# Side-chain substitutions in a minibinder against a Xanthomonas phage-related protein

The binder covered a surface of a phage-related protein from Xanthomonas that combined a largely hydrophobic helical face with a neighbouring strand and loops bearing polar and charged side chains. The starting design, a 63-residue minibinder, laid two helices across it. All structures and outcomes here were predicted by computation, and none came from an experiment.

Target sequence, possibly one domain of the protein: MTHPFHSAYRALPDGGGVLNVGQTEIVINLPNLAVFVAAIGDVEAQRVHDDPQAPQHTHAVRPEVIEGSNWSRVTYVAERNTYAVTFLGVSWETSAPVAIAAAAEAKAYLETNQ

Starting design: PGYDLEGMTLAELLRLLEPAVRRYSRARRRAGNDEDDPEVRRAERELDRIFAAAMRRWRELQA

Backbone model:
Amino acid sequence: MTHPFHSAYRALPDGGGVLNVGQTEIVINLPNLAVFVAAIGDVEAQRVHDDPQAPQHTHAVRPEVIEGSNWSRVTYVAERNTYAVTFLGVSWETSAPVAIAAAAEAKAYLETNQ
Amino acid sequence: PGYDLEGMTLAELLRLLEPAVRRYSRARRRAGNDEDDPEVRRAERELDRIFAAAMRRWRELQA
Repeated sequence: MTHPFHSAYRALPDGGGVLNVGQTEIVINLPNLAVFVAAIGDVEAQRVHDDPQAPQHTHAVRPEVIEGSNWSRVTYVAERNTYAVTFLGVSWETSAPVAIAAAAEAKAYLETNQ
Repeated sequence: PGYDLEGMTLAELLRLLEPAVRRYSRARRRAGNDEDDPEVRRAERELDRIFAAAMRRWRELQA
């Protein structure tokens, strides 16, 4: 039996890396990885402390300007228990447990590789 | 507190990003997501400043 994933973040020789969030792979450098971790953590903390029945979400935004795009957004979607993410020119939606696990593993990577 | 961003390590700059993201998100929530609200714009400028410094440091380390 294969583990669902082994690590959310895999370093590349050029100093960047690949972030795995469910079935999505995202090429991402360390400053953007830190923003992603912070954004998920902020939205998760908000939805856990707010009424869980309310369709509550918080935008955490504004890392690197990607050419032709100025948008980064993390939204919790209560109806589906998912995170809808627009980040580094990529938009995807994944289950909340998968997004939280990826962020936690990425955070551990950042704390270990400083 | 790390106000001289040019003298900070990448690790220090990355640690500043989390509270900057939280301040921005809180400002947005208090302003009803009004991107033009002065508190939102102030928090955005600080977040962008820290992020730009982190990006510059990261790029320097790639050489």

The binder's first helix ran from the target's Q114 past L30, V35 and A38 to D42 and Q46. Its second helix placed F51, A54, M55 and W58 around the target's P31. Every substitution below was made in the binder, on the running best, which began as the starting design.

## L14Y + V21A + Y24F + F51L

This design was far inferior by the score and was discarded. No reliable binding pose emerged, so only the old contacts offered clues. The binder's L14 had touched target L30 and P31, V21 had touched target V35 and A38, Y24 lay against target V61 and R62, and F51 covered target P31 and V35. Reshaping so much hydrophobic packing at once probably spoiled the fit, though no single substitution could be blamed.

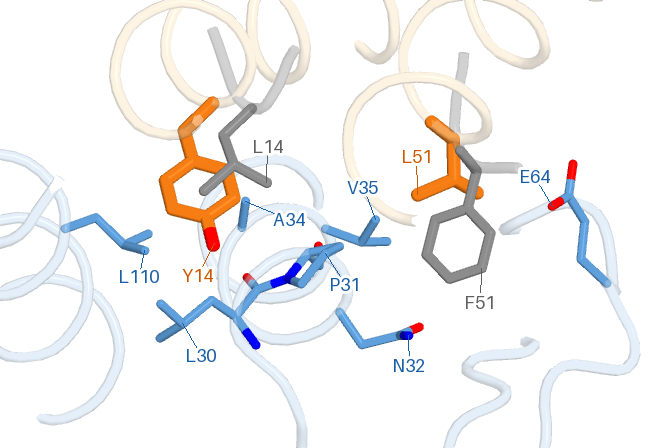
L14Y and F51L near target L30, P31 and V35, with old side chains in gray, new ones in orange and target residues in blue. In every panel, a dashed line is a polar contact in that particular model; the text counts only contacts that most of the models share.

## A11K + E18M

The pair was expected to enhance affinity and became the running best. In the first helix, K11 touched the target's Q114, as alanine had. M18 gave up the glutamate's salt bridge to target K107 but extended its packing from target A38 to A34 and V37. A flexible nonpolar side chain plausibly suited that hydrophobic patch better than a carboxylate, although the substitutions were not tested separately. The gain came despite the loss of the bridge from binder R22 to target D42.

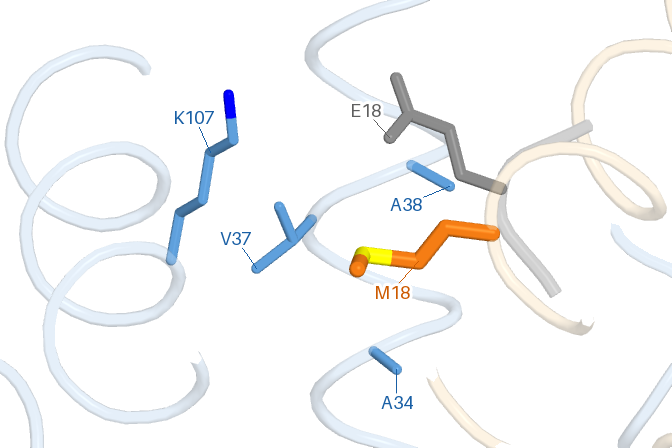
E18M with target A34, V37, A38 and K107.

## E44G

E44G was predicted to be neutral and was not kept. Glycine removed the second helix's salt bridge to target R62 and made no lasting contact of its own. The binder's S25 and F51 also lost contacts, with target H59 and P63 respectively. The bridge apparently contributed little, as is common for ion pairs that compete with water.

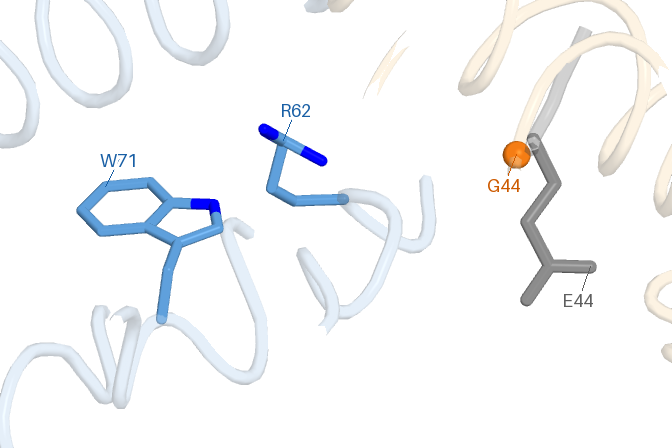
E44G with target R62 and W71.

## S25T + E44R + L47V + M55Q

Together these were predicted to destabilize the complex severely, and they were dropped. The binder's T25 retained a hydrogen bond to target D42 but lost target H59. Q55 exchanged packing on target N29 for a hydrogen bond, while position 47 had no steady contact as either leucine or valine. R44 replaced the salt-bridge partner of target R62 with a like charge and only grazed target I66. Since simply removing E44 had been tolerated, charge reversal was a plausible but unisolated cause.

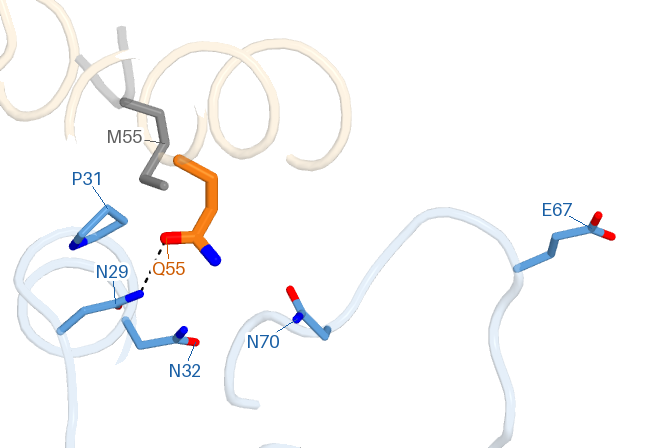
M55Q with target N29, P31, N32 and E67.

## I50V

The score was essentially unchanged by I50V, so isoleucine stayed. Neither side chain made steady contact with the target, which probably explained why trimming a methyl group from this second-helix position mattered so little.

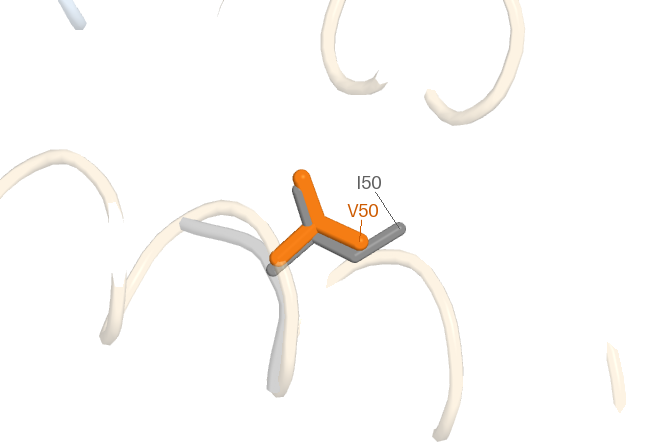
I50V, with no target residue near enough to be drawn.

## R29Y + F51L + R59I + Q62Y

This combination was predicted to be strongly deleterious and was rejected. Its pose was too uncertain to read. It removed the binder arginines that had paired with target D42 and E67, enlarged the binder's Q62 beside target G15, and took away the ring that covered target P31, N32 and V35. F51L had also appeared in the first design, making it a suspect, but it was never tried alone.

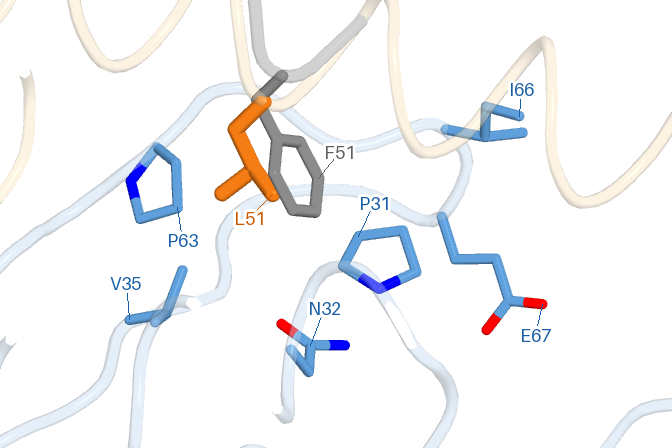
F51L with target P31, N32, V35 and P63.

## Y24L + L47W

Y24L + L47W was expected to reduce affinity, and the running best stood. The binder's Y24 had only brushed target A60, R62 and W71, and leucine made no steady contact there. W47 newly packed against target V61 and R62, while binder L10 reached target L30. These added contacts did not explain the decline, but they showed that more contact need not mean a better design.

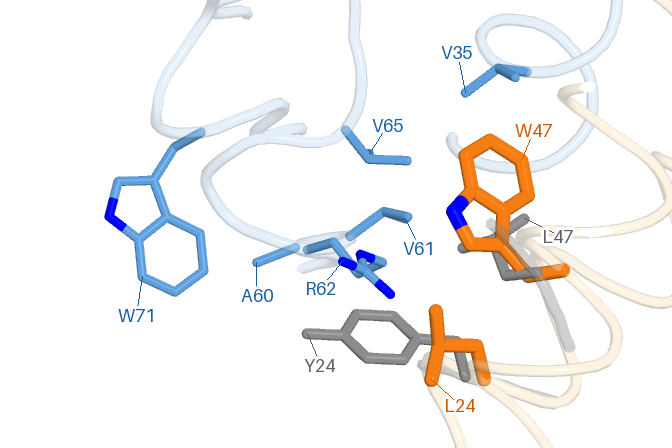
L47W and Y24L with target A60, V61, R62 and V65.

## V21T + E44Y + F51I + A54Y

The design scored far below the running best and was abandoned. No dependable pose was found. Threonine introduced a hydroxyl where binder V21 had met target V35, A38 and H59, and E44Y removed the bridge to target R62. Isoleucine replaced the ring at binder position 51, and a bulky tyrosine replaced the alanine against target P31. Crowding or a buried polar group could each have contributed.

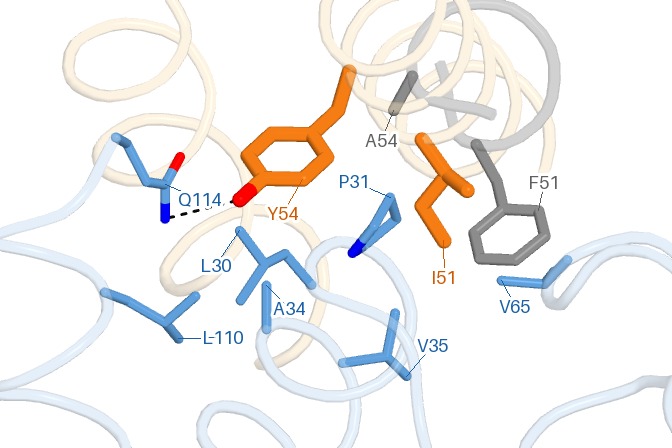
F51I and A54Y with target L30, P31, A34 and V35.

## F51M

No clear change in affinity was expected from F51M, which was not adopted. Methionine preserved the packing on target P31, N32 and V35, though not P63, and the binder's L10 and L14 gained contacts with target L30 and A34 respectively. A ring was therefore apparently not essential, provided that a long nonpolar side chain covered the same surface.

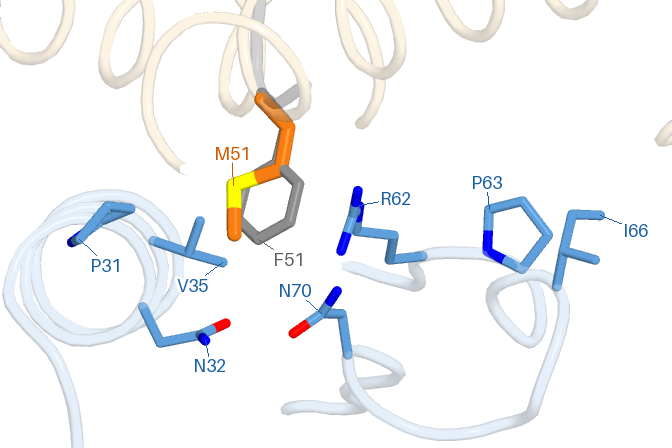
F51M with target P31, N32, V35 and P63.

## E44S

E44S scored level with the running best and was left out. Serine lost the bridge to target R62 and scarcely reached target P63. The binder's S25 and F51 shed the same contacts as with E44G, reinforcing the inference that this salt bridge was dispensable.

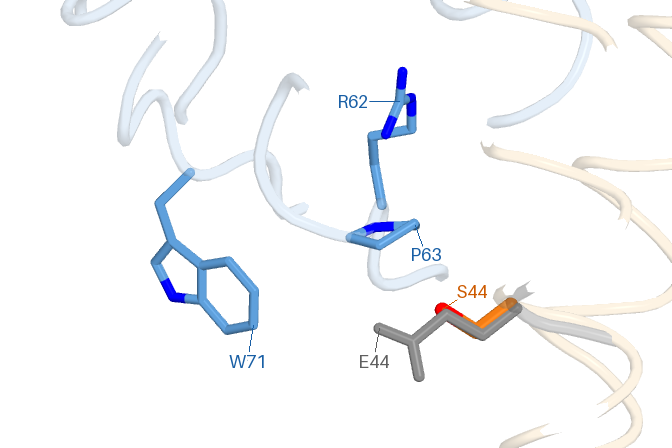
E44S with target R62, P63 and W71.

## F51Y + W58H

These substitutions were predicted to be neutral together and were not carried forward. The hydroxyl-bearing Y51 formed a hydrogen bond with target N32 and still packed on target V35, but left P31 and P63. The smaller H58 kept target N29 and P31 while losing L30. A gain at one position might have offset a loss at the other, or both might have mattered little.

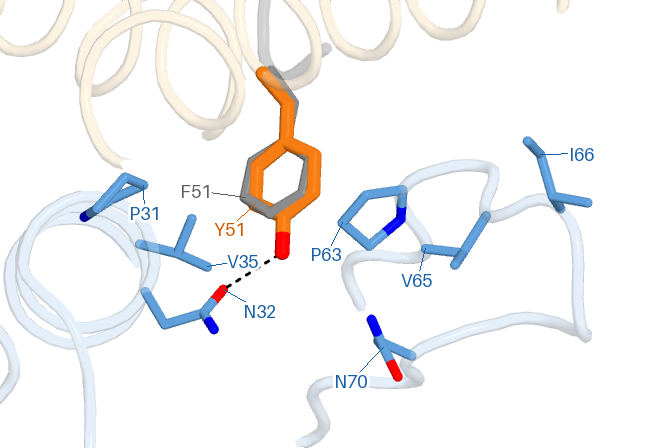
F51Y with target P31, N32, V35 and P63.

## S25A

Alanine was predicted neither to stabilize nor to destabilize the complex, so serine remained. The substitution removed the first helix's hydrogen bonds from this position to target D42 and H59, leaving only glancing contact. Those bonds seemed to add little, although new packing of binder L47 on target V65 may have compensated.

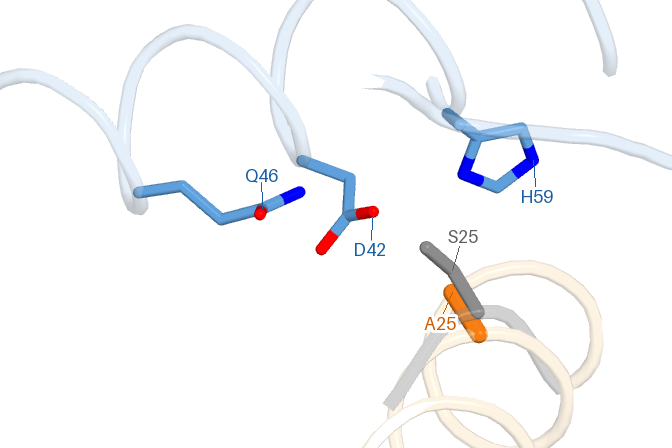
S25A with target D42, Q46 and H59.

## P19A + R28M + D48K + F51Y

This design was superior by the score and became the running best. The binder's Y51 hydrogen-bonded to target N32 and the backbone of target E67, and packed on target V35, I66 and E67. K48 laid its long side chain on target V65, which binder L47 also touched, and binder M18 reached target L110. A19 and M28 had no steady target contacts, though replacing proline may have steadied the first helix. Closer engagement of the target's V65 to E67 stretch was a likely benefit, but F51Y could not take sole credit, especially after its earlier neutral pairing.

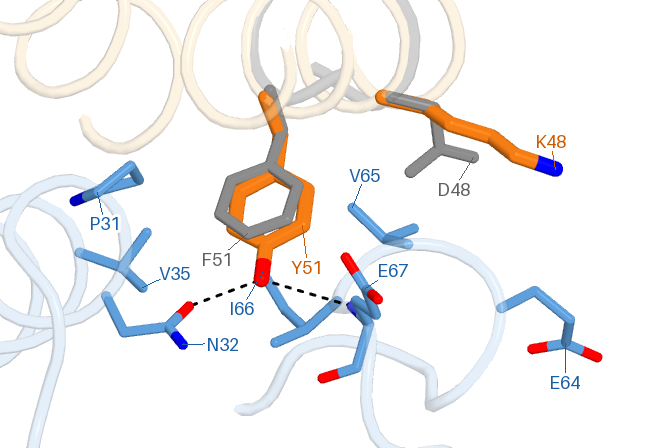
F51Y and D48K with target N32, V35, V65, I66 and E67.

## L14F + Y24R + E44D + Y51N

A large drop in affinity was predicted for this set, which was discarded. The binder's F14 added contact with target L110, while M18 lost it. R24 brought positive charge beside target R62, and the shorter D44 no longer bridged to that arginine. N51 bonded to the backbone of target V65 but surrendered all of tyrosine's contacts. Repulsion and lost packing were both credible causes.

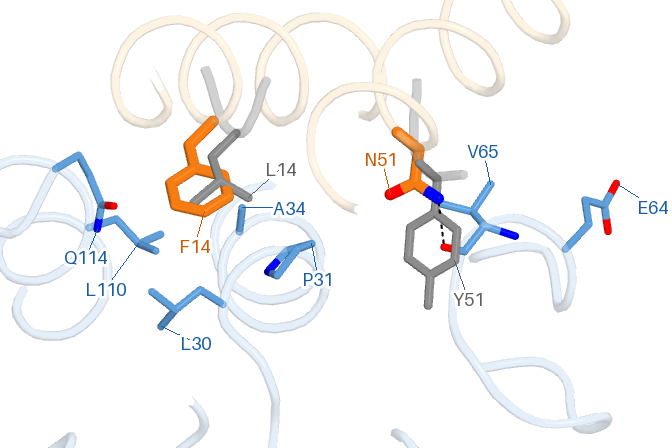
L14F and Y51N with target L30, P31, V65 and L110.

## S25G

S25G was predicted to be beneficial and was kept as the running best. Glycine gave up serine's hydrogen bond to target H59, but the backbone of binder V21 formed one with that histidine instead. Binder M55 regained target N29, while binder M18 lost target L110. Removing the side chain may have made room for the histidine to approach the helix. Alanine, neutral in an earlier background, had not produced this bond.

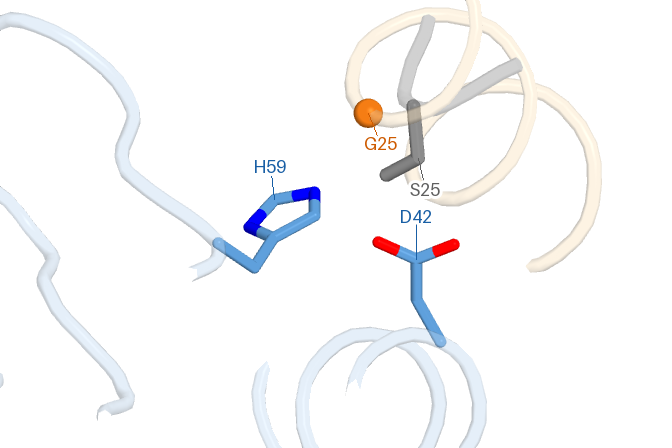
S25G with target D42 and H59.

## L10F

L10F left the predicted affinity about the same and was not retained. Phenylalanine packed on target L30, P31 and Q114, where leucine had made only marginal contact. The binder's K11 and R22 also gained packing, but binder W58 lost its hydrogen bond and packing with target G15. The gains and losses may have cancelled.

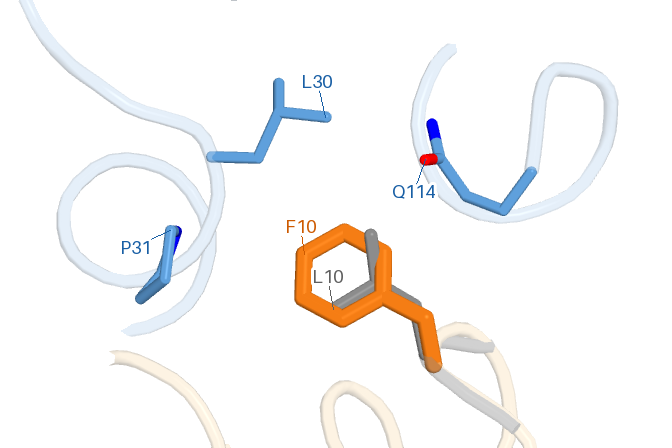
L10F with target L30, P31 and Q114.

## The final design

The best design overall carried A11K + E18M + P19A + S25G + R28M + D48K + F51Y. It was far superior to the start by the score, and its interface was predicted with confidence.

Final sequence: PGYDLEGMTLKELLRLLMAAVRRYGRAMRRAGNDEDDPEVRRAERELKRIYAAAMRRWRELQA

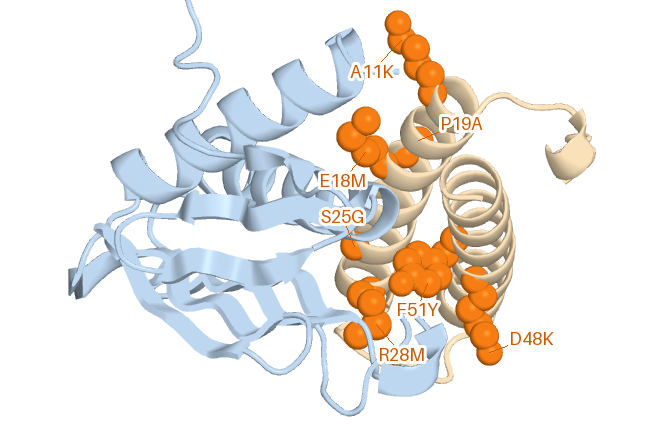
The whole final complex, with the target in pale blue, the binder in pale orange and side chains that differ from the start as orange spheres.

## What the predictions favor

The predictions favored nonpolar cover for the target's helical face. The binder's L14, L17, M18 and V21 supplied it across target L30, P31, A34, V35, V37 and A38, while binder A54, M55 and W58 surrounded target P31. Binder position 51 suited a large side chain: phenylalanine and methionine were comparable, and tyrosine added hydrogen bonding. Leucine, isoleucine and asparagine there appeared only in much poorer designs, always with other substitutions.

Glycine was favored at binder position 25, beside target H59, and this was the only gain isolated to one substitution. Lysines at binder positions 11 and 48, against target Q114 and V65, arrived within beneficial combinations. The binder's R29 and R59 paired with target D42 and E67, although their individual worth was untested, whereas the bridge from binder E44 appeared optional.

The predictions argued, more tentatively, against arginine at binder positions 24 and 44 near target R62, against extra bulk at 14, 47 and 54, and against a smaller or polar residue at 21. Each occurred only in combinations expected to reduce affinity.